Interviewer: Our target is DNA-3-methyladenine glycosylase II from Actinomycetota, possibly a single domain of it: MRREHTVDLDVRGPWSLATSRRFWEGFAPAALPEQADDGHLRTVFRVEGDWTRAEADVTQETETTRVVVRGDGDLDAAAEQVARFLALDLDATTWPDVGRRDPVVGDVQERLPGLRPCGFHSPYEAAAWAVLSQRVAVPQAARMRAGLVERHGDDGAFPAPARLRELAPGLDLPGRKAEYLGAVADAALAGRLDTLALRALDPDEARREVAEIHGLGPFAADLVVLRGANVPDAVPTSERRLRAIVAERYPGRDLDEVAGSWRPWRTWGSFHLRAAFTASLEARTA

The starting design is a 64-residue minibinder: MKIKDLPIDVAYSIVDFYIENYEKYKGDKEFKKLVKSIIIYIDENTEGLDEELYELLEKFKKEE

Structure prediction before any mutation:
């Protein structure tokens, strides 16, 4: 029987699981098998530190967010990781101030109340996705990841770094992805992909350090730091889609100028614009 | 075959070919236009552009 740990979080600032869950479930690398339509967010992941498998079941009722984690490892760490993954460990009471300073963001806040950035449970899992997604269509990358989980994972969890390192020389993947996954595993084991370590650095320094990992570049560093470590105040450097949104919605101004007004929530500003306007852009190109 | 039907690996091969043969094709306005369209297609059908393709796309915009 697997051990279980329950935490009730007192989340500071705007937060909606229902709104945030919609965005996470539509994100290809986090796309899970069919979920029950019961308001739960259910996920399986690797716990940073001991790399054991954990499951999480997250619910929100009125003013309480409940996180239930199950696994054989450090369940306190697992629960804290889920909180970081959903940005629930941050005091976001000043996030509405950004919308008052920037009416475009303010409109998005009204349309998507309580949305918080999420994406990957760890920089390790984000780095693995960055490698798998190189030079292939998103659905192909998702199939490769699903294949690794099925053949070499642990009941839905991605392989732990030690296991991935062992597997990497024998993996049949396009290009140099197998070699690069081995480098990601080594980096995780060396502590170069730890969330708290990356958050302790200036975001530009964190991205430079991630980009030094063999097989990762500036695009991967953005993903790992901003979506893997969920750093709240940095601007994506290689995001053409975000720049297109800004060009349309802020005529005559560029991303760096506009994002200055989002401090200390620049990642959140970027995330909200992408969430609100990506579907509109896709509909118009059909 | 339209660009929308192009396999991603073929799209990258065409862009790689242009880059590798830049001196030969830098004045070919029609090939440049095609490569620009393919880079946008890559961006729309992958996680996004790597730094090289992003910078190349920005270079094309400035040259217009």
């Amino acid at each position: 029987m697997r051990r279980e740990h329950t935490v009730d979080l007192d989340v500071r600032g705007p937060w909606s699981l229902a709104t945030s869950r919609r965005f996470w479930e539509g994100f290809a690398p986090a796309a899970l098998p069919e979920q029950a339509d019961d308001g739960h967010l259910r996920t399986v992941f690797r716990v940073e530190g001991d790399w054991t498998r954990a499951e999480a079941d997250v619910t929100q009722e009125t003013e309480t967010t409940r996180v239930v984690v199950r696994g054989d490892g450090d369940l306190d760490a697992a629960a804290e990781q889920v909180a970081r993954f959903l940005a629930l460990d941050l005091d976001a009471t000043t996030w509405p101030d950004v919308g008052r300073r920037d009416p475009v963001v303010g409109d998005v806040q009204e349309r998507l109340p309580g949305l918080r950035p999420c994406g990957f449970h760890s920089p390790y899992e984000a780095a693995a996705w960055a490698v798998l997604s190189q030079r292939v269509a998103v659905p192909q990358a998702a199939r490769m990841r699903a294949g690794l989980v099925e053949r070499h994972g642990d009941d839905g969890a991605f392989p732990a770094p030690a296991r991935l390192r062992e597997l990497a020389p024998g993996l049949d993947l396009p290009g140099r992805k197998a070699e690069y996954l081995g480098a990601v595993a080594d980096a995780a084991l060396a502590g170069r992909l730890d969330t708290l370590a990356l958050r302790a650095l200036d975001p530009d320094e964190a991205r430079r350090e991630v980009a030094e990992i063999h097989g990762l570049g500036p695009f991967a560093a953005d993903l790992v730091v901003l979506r893997g470590a969920n750093v709240p105040d940095a601007v994506p450097t290689s995001e053409r889609r975000l720049r297109a949104i800004v060009a349309e919605r802020y005529p005559g101004r560029d991303l760096d100028e506009v994002a200055g007004s989002w401090r200390p929530w620049r990642t959140w500003g970027s995330f909200h614009l992408r969430a609100a306007f990506t579907a509109s852009l896709e509909a118009r190109t059909a | 075959m339209k660009i929308k039907d192009l396999p991603i690996d073929v799209a990258y091969s065409i862009v790689d070919f242009y880059i590798e043969n830049y001196e030969k094709y830098k004045g070919d306005k029609e090939f440049k236009k095609l490569v620009k369209s393919i880079i946008i297609y890559i961006d729309e059908n992958t996680e996004g552009l790597d730094e090289e393709l992003y910078e190349l796309l920005e270079k094309f915009k400035k040259e217009e």

How does it sit on the target?

Designer: Every structure and binding effect here is computed rather than measured. On binder helix 1, Ile8 rests against target Val136 and Ala137, while Tyr12 and Asp16 meet target Arg135. On helix 2, Asp43 forms a salt bridge with target Arg240, and Asn45 pairs backbones with target Val138. In the following loop, Thr46 and Glu47 hydrogen-bond to target Arg241 and Trp129, respectively. Tyr54, on helix 3, hydrogen-bonds to target Arg243. Throughout, residues numbered above 100 are the target's, and the rest are the binder's.

Interviewer: Is there any binding benefit from p.Leu57Arg?

Designer: None. It's a predicted liability. Leu57, on helix 3, only grazes target Arg240, and with arginine there the binder has no reliable placement. Repulsion between the positive charges is a plausible cause. The starting design remains the parent sequence, on which the next mutation is made.

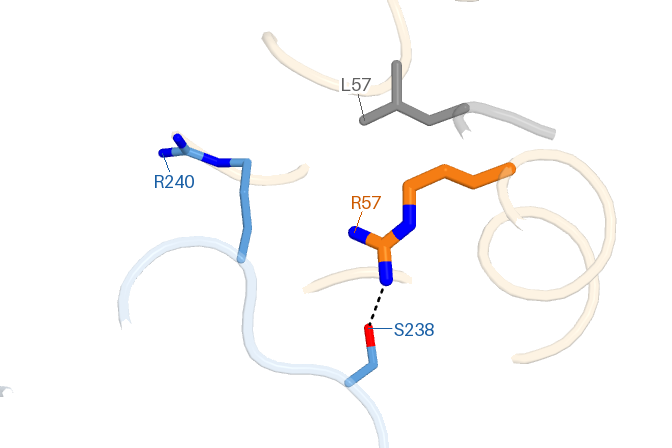
The p.Leu57Arg site beside target Ser238 and Arg240, with the old side chain gray, the new one orange and target residues blue. Each close-up shows one of several predicted models, with close polar atoms joined by dashes; some don't hold up in repeat predictions, and the text doesn't count them.

Interviewer: Sort p.Tyr54Phe into one of three bins: stronger binder, weaker binder, or no change.

Designer: Stronger binder, as predicted, and it becomes the parent sequence. Removing the hydroxyl costs the hydrogen bond to target Arg243, but the ring now lies against Ser238 and Arg243. That suggests close packing matters more here than the polar bond.

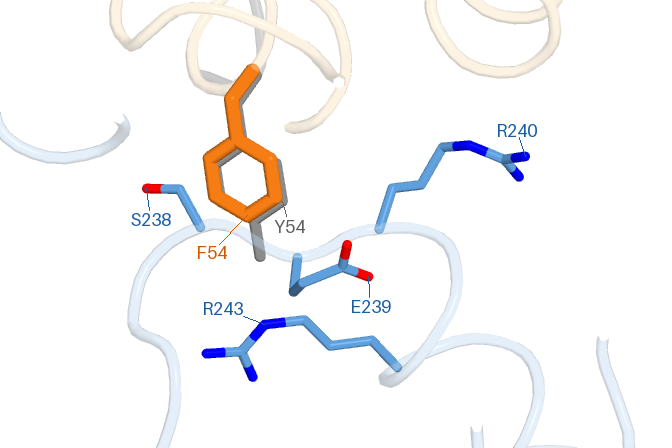
The p.Tyr54Phe site with target Ser238, Glu239, Arg240 and Arg243.

Interviewer: If we make p.Asp43Pro/p.Asp50Tyr, do we lose affinity?

Designer: Yes, predicted affinity falls sharply, and both are dropped. In the parent, Asp43 bridges to target Arg240 and loop residue Asp50 brushes Arg135; the variant cannot be placed with confidence. Proline removes the charge and may distort helix 2, but this round cannot separate the two mutations.

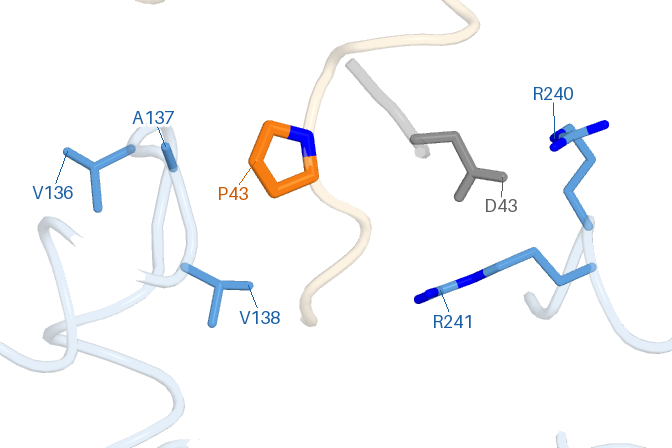
The p.Asp43Pro site, with the variant laid onto the parent's pose, near target Val138, Arg240 and Arg241.

Interviewer: Any binding benefit from p.Glu58Met?

Designer: No benefit and no harm are predicted. Neither side chain at this helix 3 position keeps a steady contact with the target, which probably explains the indifference. Glu58 stays.

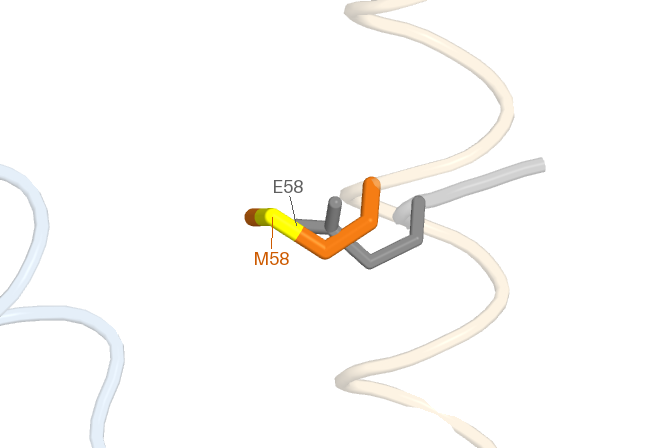
The p.Glu58Met site, with no target residue near enough to draw.

Interviewer: Which bin does p.Leu57Pro go in: stronger, weaker or unchanged?

Designer: Weaker in the model, so leucine stays. In this parent Leu57 leans on target Arg240, a contact proline fails to hold. The binder shifts: Asp50 and Glu52 reach target Phe219 and Pro218, but Glu44 loses its salt bridge to Arg240 and Glu51 leaves Pro218. Proline may be disrupting helix 3.

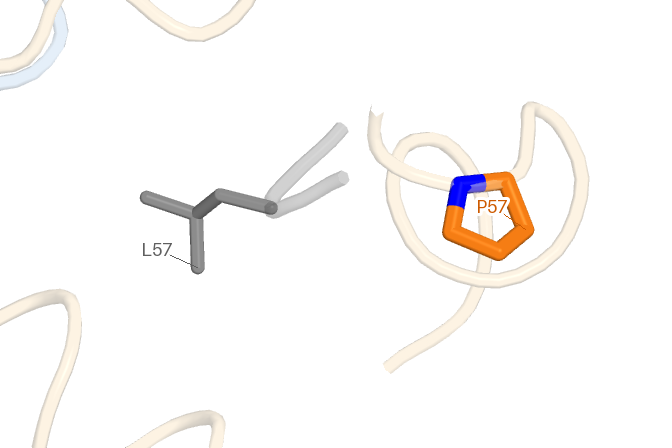
The p.Leu57Pro site, with the old binder laid onto the new pose and no target residue near enough to draw.

Interviewer: Do we lose affinity with p.Thr46Asn?

Designer: Yes, modelled affinity drops steeply, so threonine stays. In this parent, Thr46 only skims target Val136, Ala137, Val138 and Arg241, yet asparagine leaves no dependable pose. Such light contacts don't explain the loss, though threonine's branched side chain may help shape the loop.

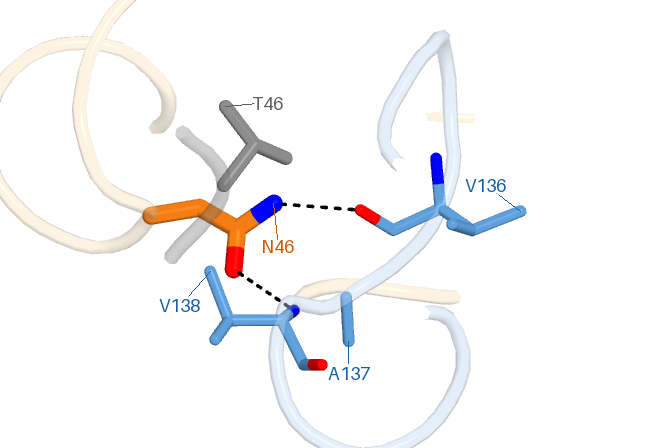
The p.Thr46Asn site with target Val136, Ala137 and Val138.

Interviewer: Does binding benefit from p.Glu44Gln?

Designer: No, it's a computed liability and is discarded. Glu44, on helix 2, forms a salt bridge with target Arg240, while the similarly sized but neutral glutamine holds no steady contact. Binder Lys61 also ends up near Arg240, positive beside positive. The negative charge seems to be what counts.

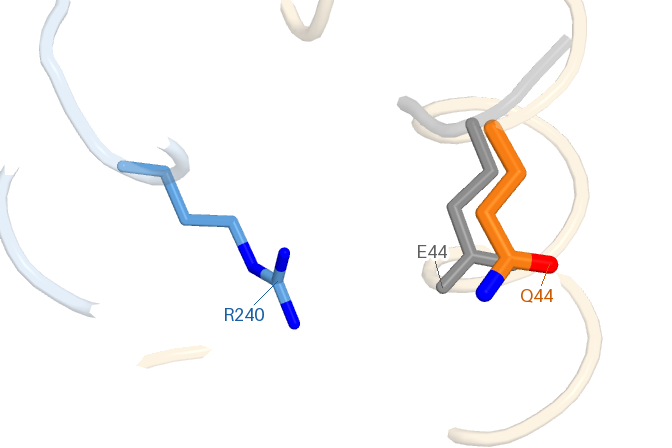
The p.Glu44Gln site with target Arg240.

Interviewer: How would you sort p.Ile8Val/p.Asp43Pro?

Designer: As a much weaker binder, by prediction, and neither is kept. Valine shortens the side chain lying against target Val136 and Ala137, proline removes an acid paired with Arg240, and no trustworthy pose emerges. Proline at 43 now features in two large losses, making it the suspect, though neither round isolates it.

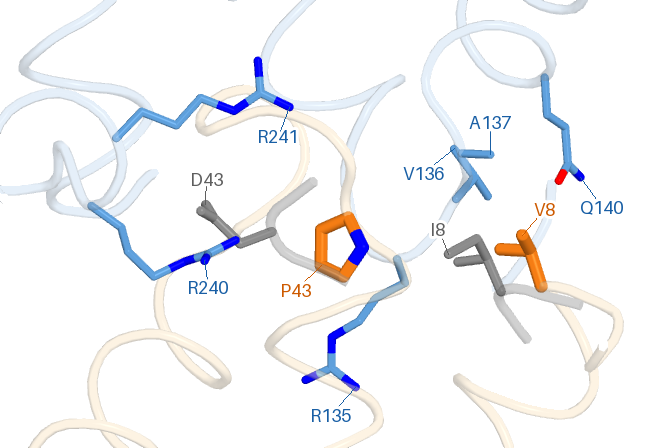
The p.Ile8Val/p.Asp43Pro sites with target Val136, Ala137, Arg240 and Arg241.

Interviewer: If we make p.Tyr12Phe/p.Glu51Asp, do we lose affinity?

Designer: No, we're predicted to gain it, and both enter the parent sequence. The ring at 12 still rests on target Arg135 without its hydroxyl, and the shorter acid at loop position 51 still meets Pro218. With the partners unchanged, the contacts reveal neither the reason nor which mutation helps.

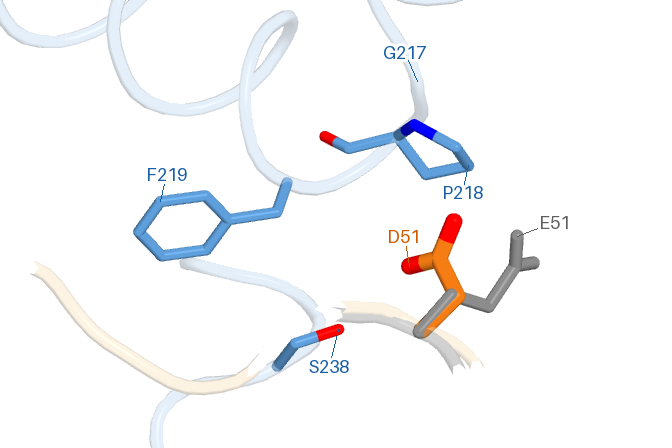
The p.Glu51Asp site with target Gly217, Pro218, Phe219 and Ser238.

Interviewer: Any binding benefit from p.Leu57Tyr?

Designer: Yes, a large predicted benefit, and it is carried forward. Like leucine, tyrosine sits against target Arg240. An aromatic ring can offer arginine a broad face and a cation–pi attraction. That inference also fits the earlier rounds, since tyrosine brings neither arginine's positive charge nor proline's strain on a helix.

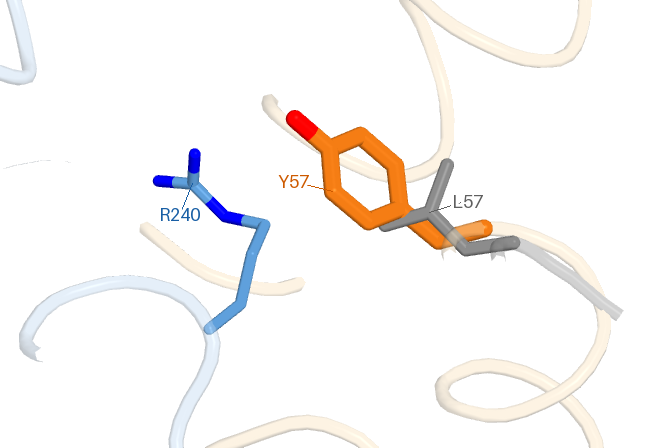
The p.Leu57Tyr site with target Arg240.

Interviewer: Stronger, weaker or no change for p.Phe12His/p.Phe54Arg?

Designer: Far weaker in the model, so both phenylalanines stay. Phe12 lies along target Arg135, and Phe54 against Ser238 and Arg243, whereas the variant finds no convincing placement. Histidine is smaller and more polar, and arginine brings positive charge toward Arg243. Either could be responsible.

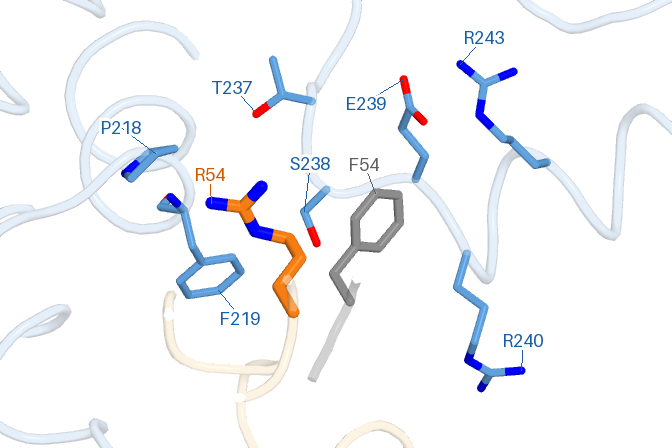
The p.Phe54Arg site with target residues including Ser238, Glu239 and Arg243.

Interviewer: If we make p.Glu58Met in the current parent, do we lose affinity?

Designer: No, predicted affinity is about the same. Glu58 now just brushes target Arg243, and methionine settles against it more fully, so an added contact need not mean a gain. The parent sequence keeps glutamate.

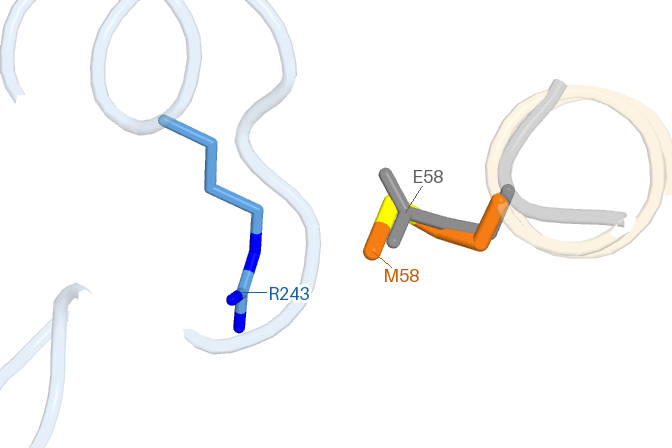
The p.Glu58Met site with target Arg243.

Interviewer: Is there a benefit from p.Asp16Asn?

Designer: None. It's expected to weaken binding, so Asp16 stays. Its salt bridge with target Arg135 dwindles to a glancing contact. Asparagine has nearly the same shape, which points to the missing charge as the cause.

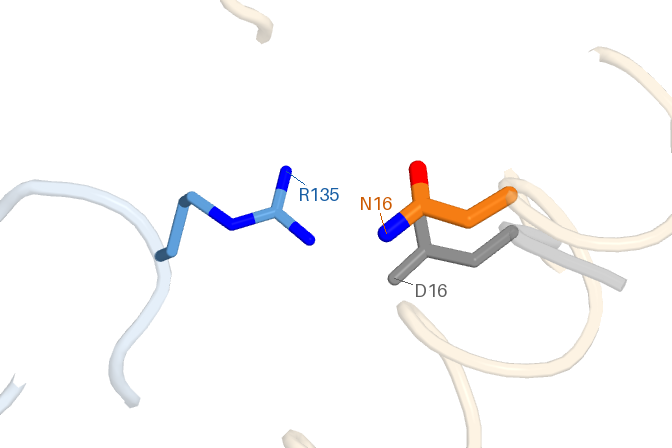
The p.Asp16Asn site with target Arg135.

Interviewer: Which bin for p.Asn45Gln/p.Asp50Glu?

Designer: Stronger binder, by prediction, and this becomes the parent sequence. Gln45 preserves the backbone hydrogen bond with target Val138. Where Asp50 hardly reaches Arg135, the longer Glu50 nestles against Gln134 and Phe219. Elsewhere, Asp51 gains a hydrogen bond to the Phe219 backbone, Phe54 meets Glu239, and Glu58 forms a salt bridge with Arg243, while Ile8 eases off Ala137. The extra reach at 50 is a tempting explanation, but the credit belongs to the pair.

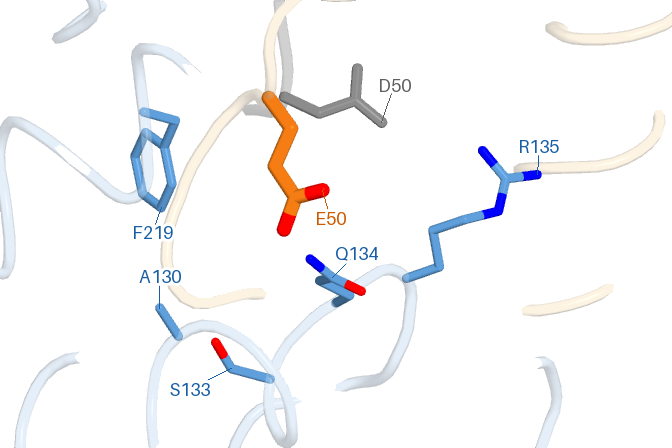
The p.Asp50Glu site with target Ser133, Gln134, Arg135 and Phe219.

Interviewer: Do we lose affinity with p.Ile8Glu/p.Phe12His?

Designer: Yes, computed affinity falls a long way, and the parent stands. Ile8 is only lightly touching target Ala137 and Gln140, Phe12 rests on Arg135, and the variant has no reliable pose. Histidine at 12 again accompanies a large loss, but replacing a hydrophobic residue with a charge at 8 could also hurt.

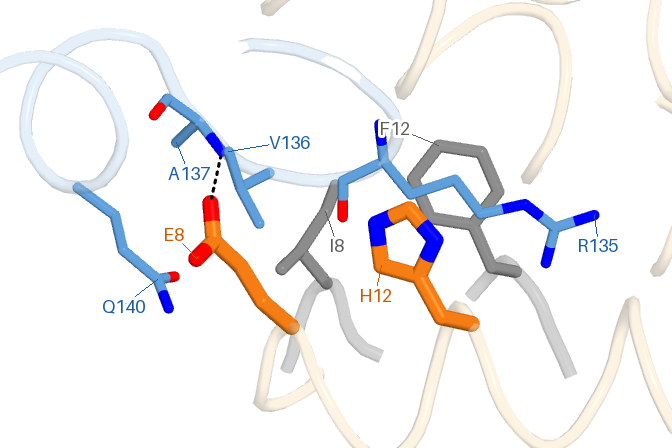
The p.Ile8Glu/p.Phe12His sites with target Arg135, Val136, Ala137 and Gln140.

Interviewer: Any binding benefit from p.Glu50Ile/p.Phe54Arg?

Designer: None. The pair is a heavy predicted liability and is dropped. Position 50 trades target Gln134 and Phe219 for Arg135. Arg54 hydrogen-bonds to Ser238 but gives up the ring's packing against Ser238, Glu239 and Arg243. Binder Glu47 gains packing with Trp129, while Glu58 loses its bridge to Arg243. Repulsion from Arg243 would fit both rounds containing Arg54, though neither tests it alone.

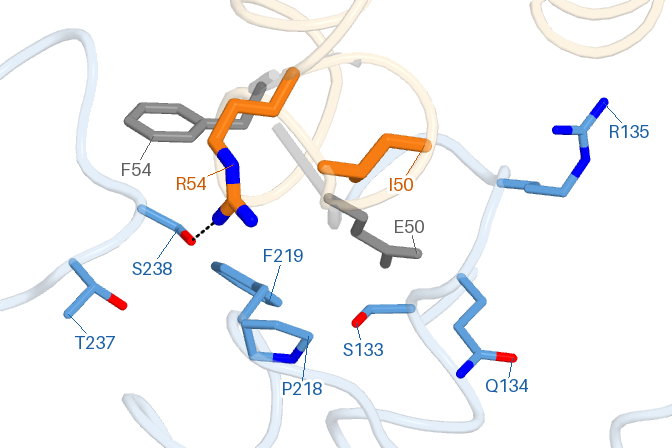
The p.Glu50Ile/p.Phe54Arg sites with target Gln134, Arg135, Phe219 and Ser238.

Interviewer: Sort p.Asp51Asn: stronger, weaker or no change?

Designer: Much weaker in the prediction, so aspartate stays. Asp51 sits against target Pro218 and hydrogen-bonds to the Phe219 backbone. Asparagine still touches Phe219 but bonds instead to Ser238 and the Arg240 backbone, and the binder shifts. Gln45, Glu47 and Glu50 find new contacts, but Asp43 loses its packing on Arg240, and the hydrogen bonds from Thr46 to Arg241 and Glu47 to Trp129 disappear. An amide can donate hydrogen bonds as well as accept them, which may draw the loop toward different partners.

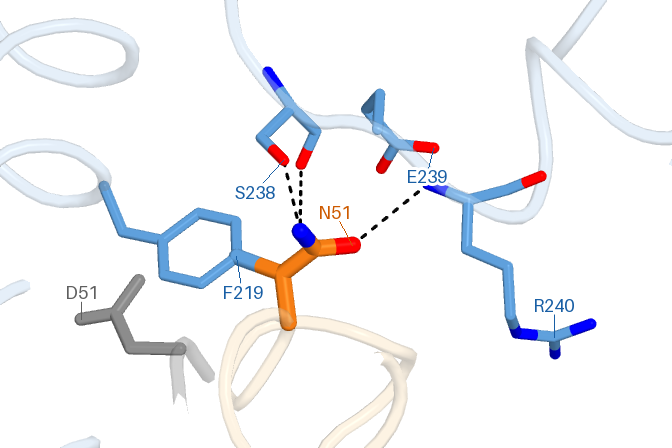
The p.Asp51Asn site, with the old binder laid onto the new pose, near target Phe219, Ser238, Glu239 and Arg240.

Interviewer: Which design comes out best overall?

Designer: The one carrying p.Tyr12Phe/p.Asn45Gln/p.Asp50Glu/p.Glu51Asp/p.Tyr54Phe/p.Leu57Tyr. It is predicted to bind far better than the start, with a confidently modelled interface. Its sequence is: MKIKDLPIDVAFSIVDFYIENYEKYKGDKEFKKLVKSIIIYIDEQTEGLEDELFELYEKFKKEE

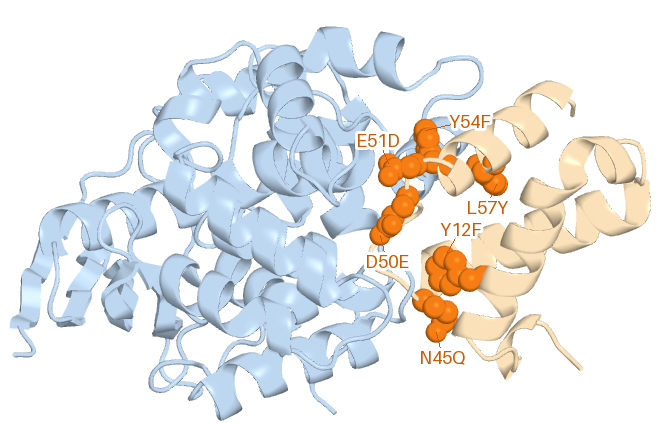
The whole final complex, with the target pale blue, the binder pale orange and side chains that differ from the start as orange spheres.

Interviewer: So what does this target want from a binder?

Designer: The predictions favor meeting its arginines with both acids and aromatic rings. Target Arg135 takes binder Phe12 and Asp16. Target Arg240 takes Tyr57 and Asp43, with Ile40 and Leu49 alongside, and Asp43 also bridges to Arg241. Target Arg243 takes Phe54 and Glu58, although methionine does about as well at 58 in earlier parents. The clearest evidence, from single mutations, supports phenylalanine at 54, tyrosine at 57, threonine at 46 and acids at 16, 44 and 51.

Around the binder's loop, the favored arrangement has backbone hydrogen bonds at 45 and 46, Glu47 bonded to target Trp129, Glu50 against Gln134 and Phe219, and Asp51 at the Phe219 backbone. The predictions argue against turning the acids at 16, 44 or 51 into amides, putting asparagine at 46, or placing arginine or proline at 57. Proline at 43, histidine at 12 and arginine at 54 also look worth avoiding, though that evidence comes only from paired mutations.